Recognition of a DUF3572 Protein by a Nanobody

The surface covered by the binder was largely helical. It lay on a DUF3572 domain-containing protein from Kiloniellaceae and combined polar and acidic side chains with a nonpolar patch and a short adjoining loop. The binder was a nanobody, which met this surface with its three variable loops, CDR1, CDR2 and CDR3. Every structure and every effect on binding described here was computed, not measured.

Target sequence: MISEKEQAEQLAASALSWIAQDPDRLGRFLAICGVGPAEIRERVGDPAFMGGILDFLLAHEPDLIEFAEWAGVEPSFPMQIRPALPGGEDYHYS

Starting nanobody: EVQLAESGGGLVEPGGSLRLSCAASGRTSSIGPMGWGRQAPGKQRELVATINIVDTTNYVDSVKGRFTISRDNAKNTVYLQMNSLKPEDTAVYYCNARVLARKGGYYDSWGQGTQVTVSS

The predicted pose of the binder on its target:
């Protein structure tokens, strides 16, 4: 059984792969995060950056639902696991 | 794209055990949930065990408590530990992966299968 931190990290890694498979989605992600494509490679292991990946999904319900369908998780799961990564307590979704 | 290679099938007596392995290669970063399906002669293929991207597992009732799916992400490999095998478990077992398509959406990828025969 993997920890909540490991679950959040695996979820974020899969979310990044999902974001990157669509150029428009990737462009929106990069603009929101204020990073370039090359910087993603340097940041991918950073738990705070991983939290930002989940925040991107949580801010756009259609993306969240589509991602969850592929990933095999409930649409509510990214919100539930977000606190396991830095910055999760300051982000509110209703 | 994604290739799935199963191994570990064979002939075993009732009550015995087998461990199946499935190694994934190719576009492995596009692989989400993985699983095992089986197809007995004259029957439709059924998905019997799955593991999602955060290692949550699901089983059909007929194998619960006897089969265990697990995943080694570093090796891109999924396993099926099959205990207390019954003649009813005789089937070709196929590895499954839900793979991101390059143009949006996803598709199921299946391996070539490995035969499991439970007979005295």

Residues are numbered sequentially along each chain, without an antibody numbering scheme. Each variant was made from the best design so far, the incumbent, and compared with it.

(1) The variant with R to K at position 98, in CDR3, was judged likely to bind the target more avidly than the starting design. The arginine had packed against target W70 and hydrogen-bonded to the backbone of target E69. Lysine, still positive but with a smaller head group, kept only the hydrogen bond from its own backbone to W70, while binder L100 gained contact with target S17. These contacts did not readily explain the improvement. The variant became the incumbent.

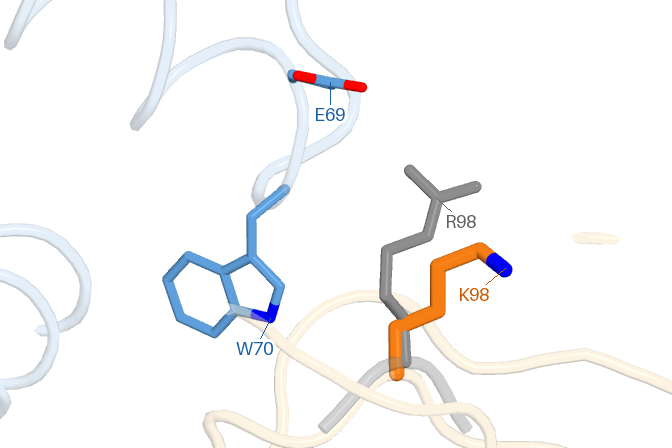
R to K at position 98 beside target E69 and W70, with the old side chain gray, the new one orange and target residues blue. These views use one predicted model apiece and draw its polar contacts as dashes; the discussion ignores those that don't recur across predictions.

(2) Swapping I to V at position 53, in CDR2, and L to A at position 100, in CDR3, was predicted to increase affinity. I53 had rested on target L11 and A71. The shorter valine packed against S14, W70 and A71, and its backbone hydrogen-bonded to Q10 and to the backbone of A71. Alanine kept only W70 of the leucine's partners, target S17, W18, Q21 and W70. In CDR1, R27 and S29 gained hydrogen bonds to target Q21, although several backbone bonds elsewhere were lost. Smaller side chains may have let the loops settle closer, but neither swap could be credited alone. Both were carried forward.

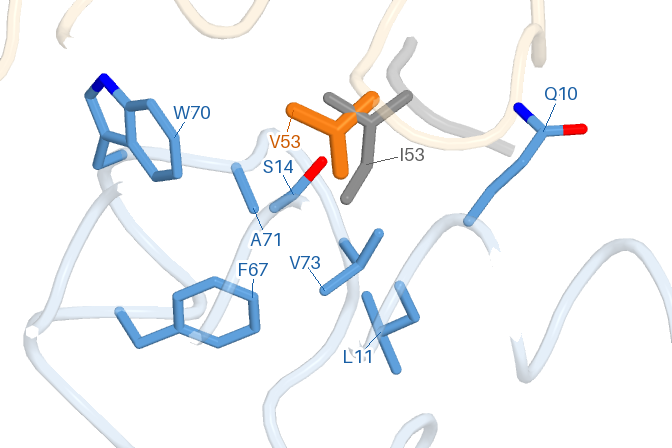
I to V at position 53, with target Q10, L11, S14, F67, W70, A71 and V73.

(3) Two CDR1 swaps, S to A at position 30 and P to R at position 33, left the binder with a tighter predicted hold on the target. A30 stayed against target Q21 and added a hydrogen bond from its backbone to W70. P33 had packed on target W70 and A71, whereas R33 lay against G72 and formed a backbone-to-backbone hydrogen bond with W70. Proline has no amide hydrogen to donate, so its removal plausibly made that bond possible. The pair joined the incumbent.

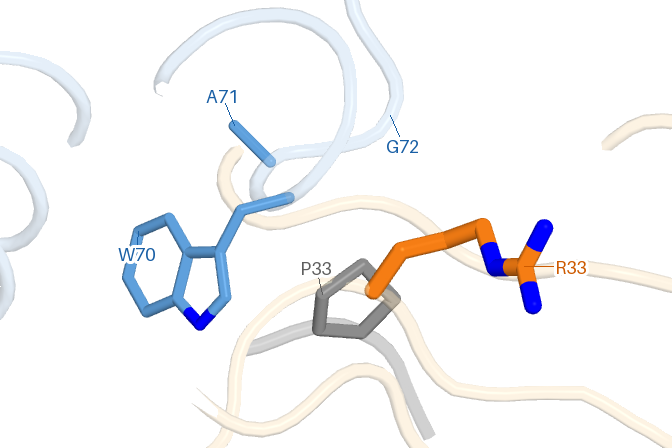
P to R at position 33, with target W70, A71 and G72.

(4) Under R to Y at position 33 and A to V at position 100, the computed affinity moved downward. Tyrosine preserved the backbone bond to target W70 and added packing on A71. Valine reached target W18 but gave up the alanine's contact with W70. Binder V53 also left W70, and binder G104 lost its backbone bond to target D22. The branched valine or the aromatic ring may have unsettled the fit, but their effects could not be separated. The incumbent stayed.

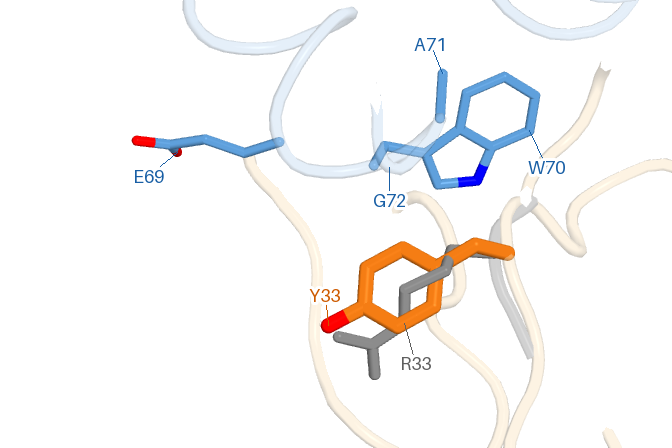
R to Y at position 33, with target E69, W70, A71 and G72.

(5) Carrying R to Q at position 33 and Y to F at position 106, in CDR3, the binder formed a modelled interaction that roughly matched the incumbent's. Glutamine reproduced the arginine's contacts with target W70 and G72. Phenylalanine still packed on target E69 and W70, though no longer on E66. Neither the charge at 33 nor the hydroxyl at 106 appeared essential, and the swaps were not kept.

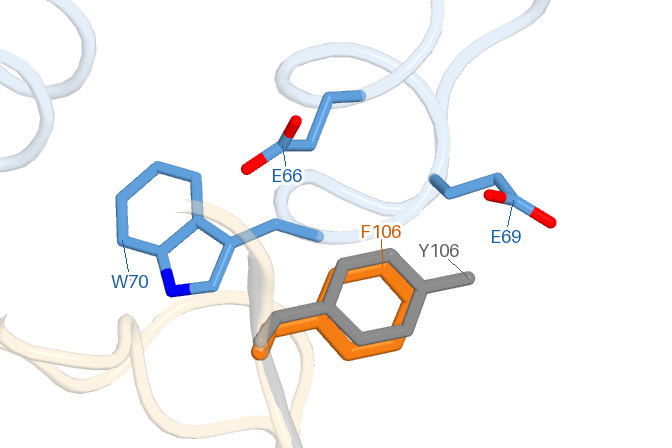
Y to F at position 106, with target E66, E69 and W70.

(6) The variant with R to Y at position 102, in CDR3, was expected to bind about as well as the incumbent. Arginine had only grazed target Q21, D22 and P23, and tyrosine brushed Q21 and P23. Binder K98 lost its backbone bond to target W70 at no evident cost. Position 102 seemed too peripheral for its chemistry to matter much, and arginine remained.

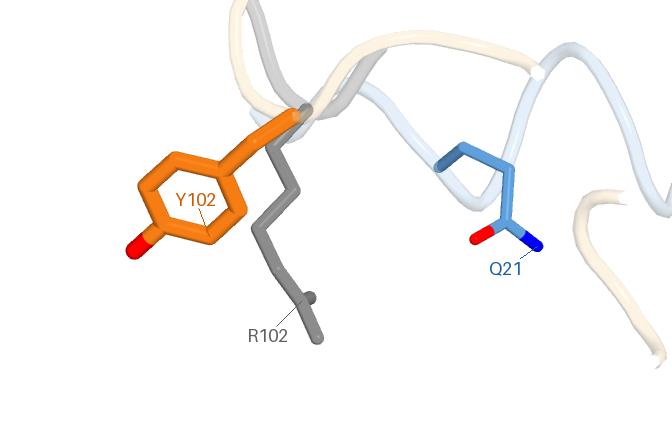
R to Y at position 102, with target Q21.

(7) The variant with I to L at position 31 and G to S at position 32, both in CDR1, was predicted to lose a great deal of affinity. Both original residues had made only glancing contact with target W70, as did the new leucine. Serine packed against W70 and hydrogen-bonded to it, but binder R33 lost its backbone bond to W70 and its packing on G72. A side chain at 32 may have displaced the neighboring backbone, at a cost that the new contacts could not repay. The variant was set aside.

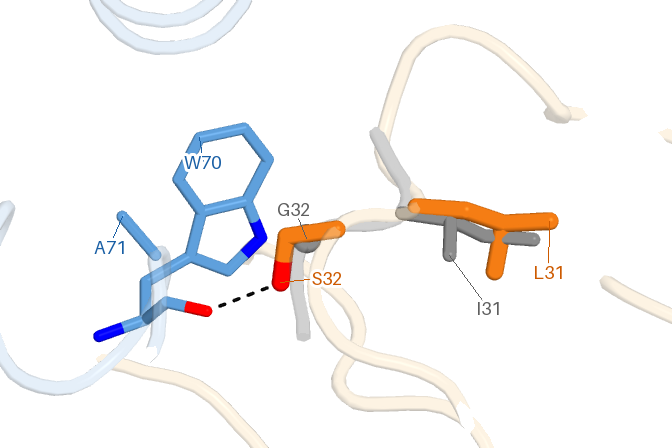
G to S at position 32 and I to L at position 31, with target W70 and A71.

(8) In the prediction, I to A at position 31 left the binder holding the target just as tightly. Alanine, like isoleucine, scarcely met target W70, and the only loss was the packing of binder Y106 on that residue. This tolerance suggested, without proving, that serine had been the damaging swap in the preceding variant. The incumbent was unchanged.

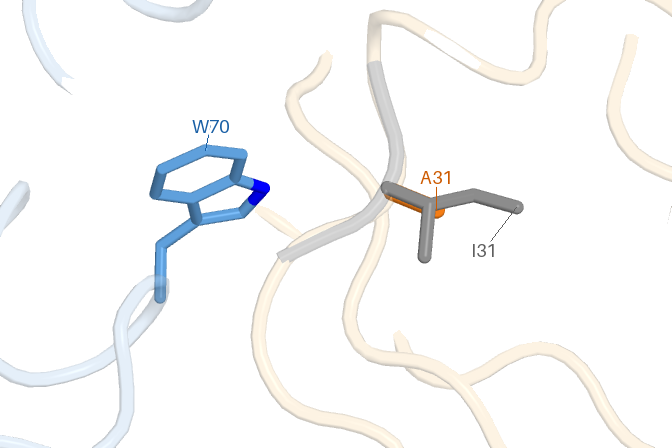
I to A at position 31, with target W70.

(9) Under N to D at position 52, in CDR2, the expected affinity hardly moved. Asparagine had hydrogen-bonded to the backbone of target G72. Aspartate, similar in shape but lacking the amide donor, lost that bond and packed on G72 and V73. New hydrogen bonds from the binder's V53 backbone to target Q10 and from Y106 to target E69 may have compensated. Asparagine was retained.

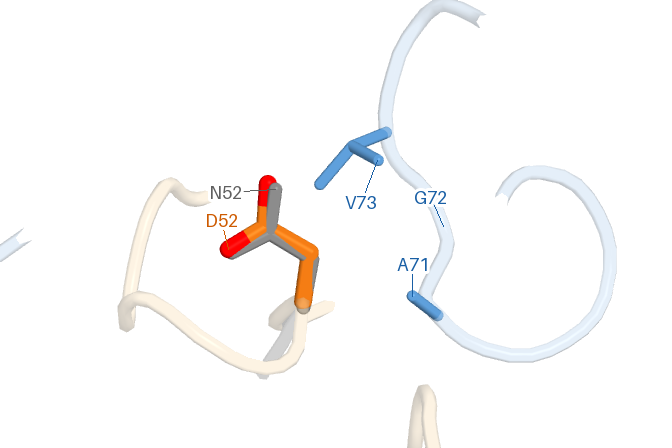
N to D at position 52, with target A71, G72 and V73.

(10) With R to L at position 27, in CDR1, and D to E at position 55, in CDR2, the predicted interaction was about as strong as the incumbent's. Leucine could not replace the arginine's hydrogen bond to target Q21 and found no stable partner. Either acid at 55 merely skirted target Q10. Binder A30 shifted from Q21 to target S17 and W70, and two CDR3 backbone bonds disappeared. The bond from R27 thus looked dispensable, but neither swap was adopted.

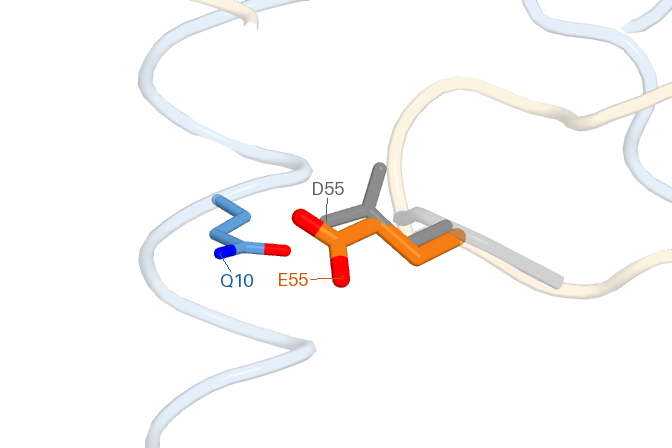
D to E at position 55, with target Q10.

(11) The variant with A to S at position 30, restoring the original residue, was judged likely to bind as avidly as the incumbent. Serine kept both the packing on target Q21 and the backbone bond to W70. Either small side chain therefore fitted, which pointed to the replacement of proline as the source of the gain in variant 3. Alanine stayed in place.

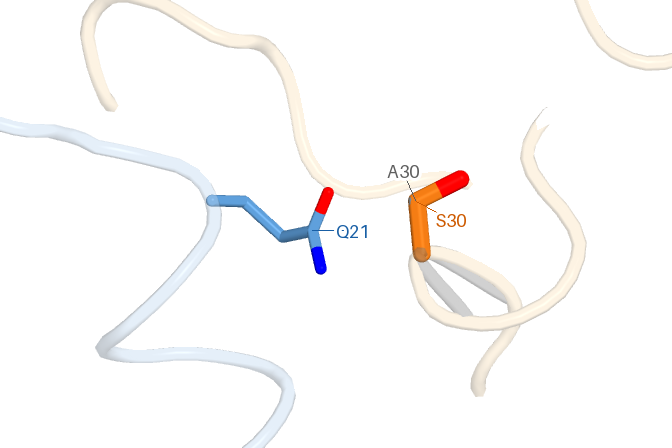
A to S at position 30, with target Q21.

(12) The variant with R to A at position 33 was predicted to keep the incumbent's affinity. Alanine no longer packed on target G72, and binder V53 slipped off W70, but the backbone-to-backbone bond between residue 33 and W70 survived. This position evidently contributed mainly through its main chain. The incumbent kept its arginine.

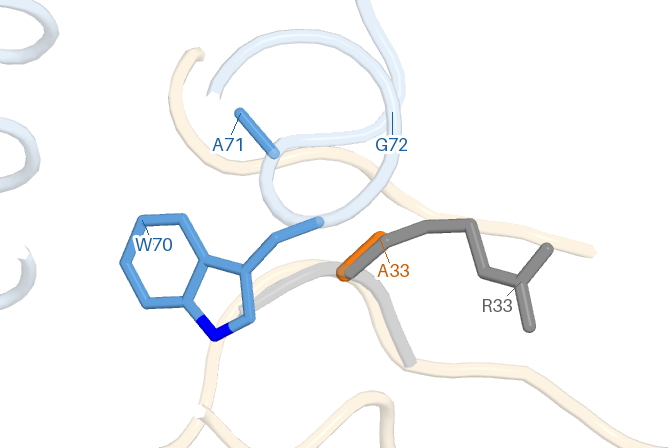
R to A at position 33, with target W70, A71 and G72.

(13) Swapping R to L at position 33 and G to H at position 105, in CDR3, left computed binding about as tight as before. Leucine maintained the contacts with target W70 and G72. Histidine kept the glycine's backbone bond to target E66 and added packing and a side-chain hydrogen bond there, while binder Y106 bonded to target E69. Such polar contacts may gain little when they must compete with water. Neither swap was carried forward.

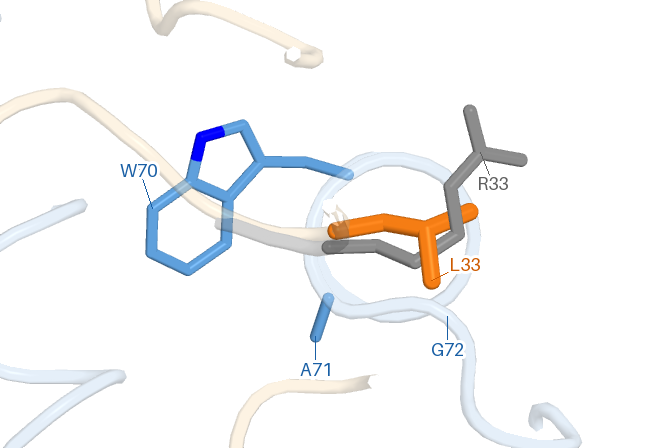
R to L at position 33, with target W70, A71 and G72.

(14) Under R to Q at position 27 and G to E at position 32, predicted affinity fell steeply. R27 had bonded to target Q21 and G32 had lain at the edge of W70, but the variant could not be placed reliably, so its contacts were unknown. Since position 27 had already tolerated leucine, glutamate was the likelier cause, bringing bulk and negative charge toward W70 and the acidic residues nearby. The incumbent stood.

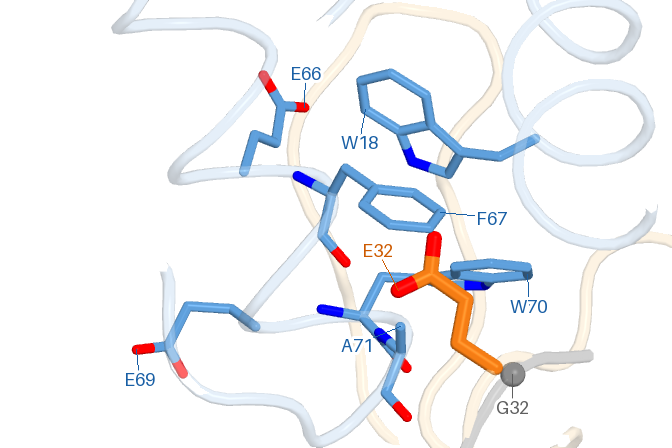
G to E at position 32, with the variant laid onto the earlier design's pose beside target W18, E66, F67, E69, W70 and A71.

(15) Carrying N to Y at position 52, the binder formed a much weaker modelled interaction than the incumbent. Tyrosine still touched target G72 but lost the hydrogen bond to its backbone. Binder V54 came away from target Q10 and F77, and V53 from W70. Aspartate had lost the same bond harmlessly, so the ring's bulk was the more plausible cause, perhaps pushing CDR2 off its seat. The swap was discarded.

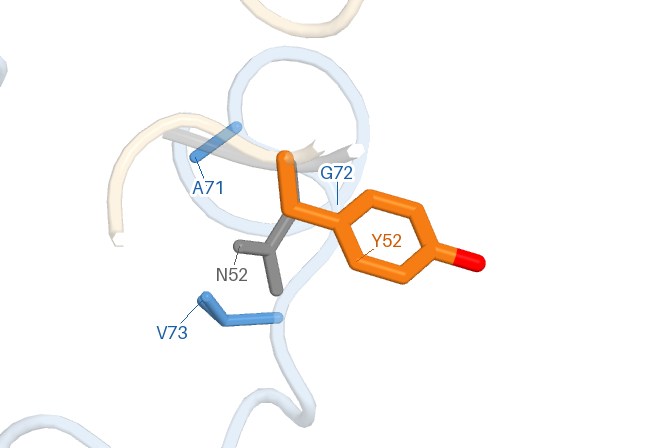
N to Y at position 52, with target A71, G72 and V73.

(16) The variant with S to E at position 29 and G to N at position 32, both in CDR1, was expected to bind far less avidly than the incumbent. S29 had hydrogen-bonded to target Q21, and G32 had sat just beside W70. No dependable arrangement emerged for the new complex. The result again suggested that position 32 had no room for a side chain, or needed glycine's backbone flexibility, although the glutamate may have contributed. Neither swap was kept.

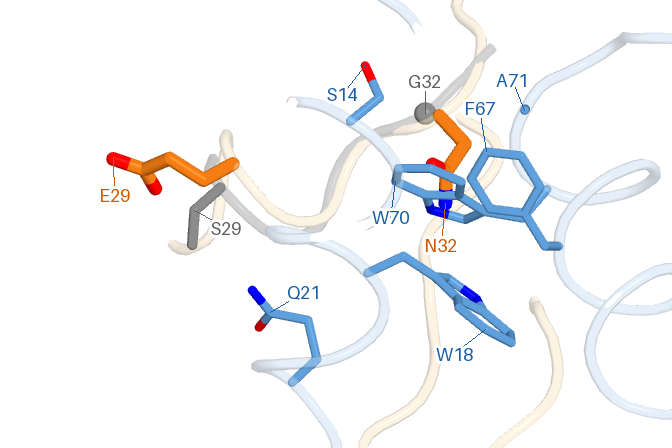
S to E at position 29 and G to N at position 32, with the variant laid onto the earlier design's pose beside target S14, W18, Q21, F67, W70 and A71.

The best design overall was variant 3, which differed from the start by A30, R33, V53, K98 and A100. It was predicted to bind far better than the starting nanobody, with a confidently modelled interface.

Final nanobody: EVQLAESGGGLVEPGGSLRLSCAASGRTSAIGRMGWGRQAPGKQRELVATINVVDTTNYVDSVKGRFTISRDNAKNTVYLQMNSLKPEDTAVYYCNAKVAARKGGYYDSWGQGTQVTVSS

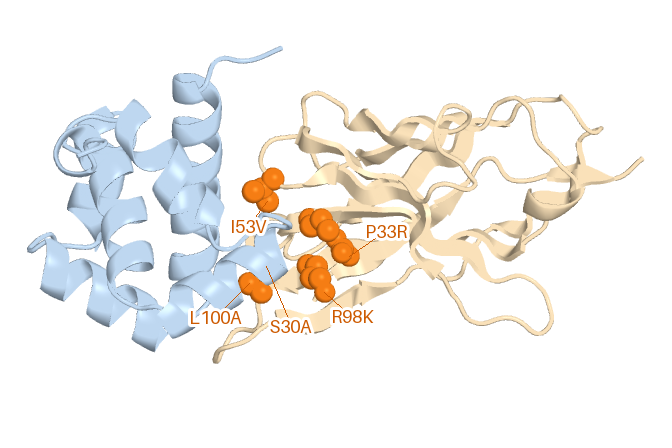
The whole final complex, with the target pale blue, the binder pale orange and the side chains that differ from the start as orange spheres.

The predictions favored a binder that gathered closely around target W70 and paired its backbone with that of W70 and A71, through binder positions 33 and 53. At 33, arginine, glutamine, alanine and leucine all served, apparently because each offered the amide hydrogen that proline lacked. Compact nonpolar residues suited 53 and 100, although they were tested only in combination. Binder V54 covered target Q10, L11 and F77, while lysine at 98 and an aromatic ring at 106 completed the packing on W70. Small residues at 29 and 30 met target Q21, and asparagine or aspartate at 52 fitted against target G72.

The predictions argued against a bulky ring at 52, against tyrosine at 33 together with valine at 100, and most consistently against replacing G32, though that swap never came alone. Changes at 27, 55, 102 and 105, and alanine at 31, made little difference. Overall, the modelled target favored close fit and backbone hydrogen bonds over additional side-chain contacts.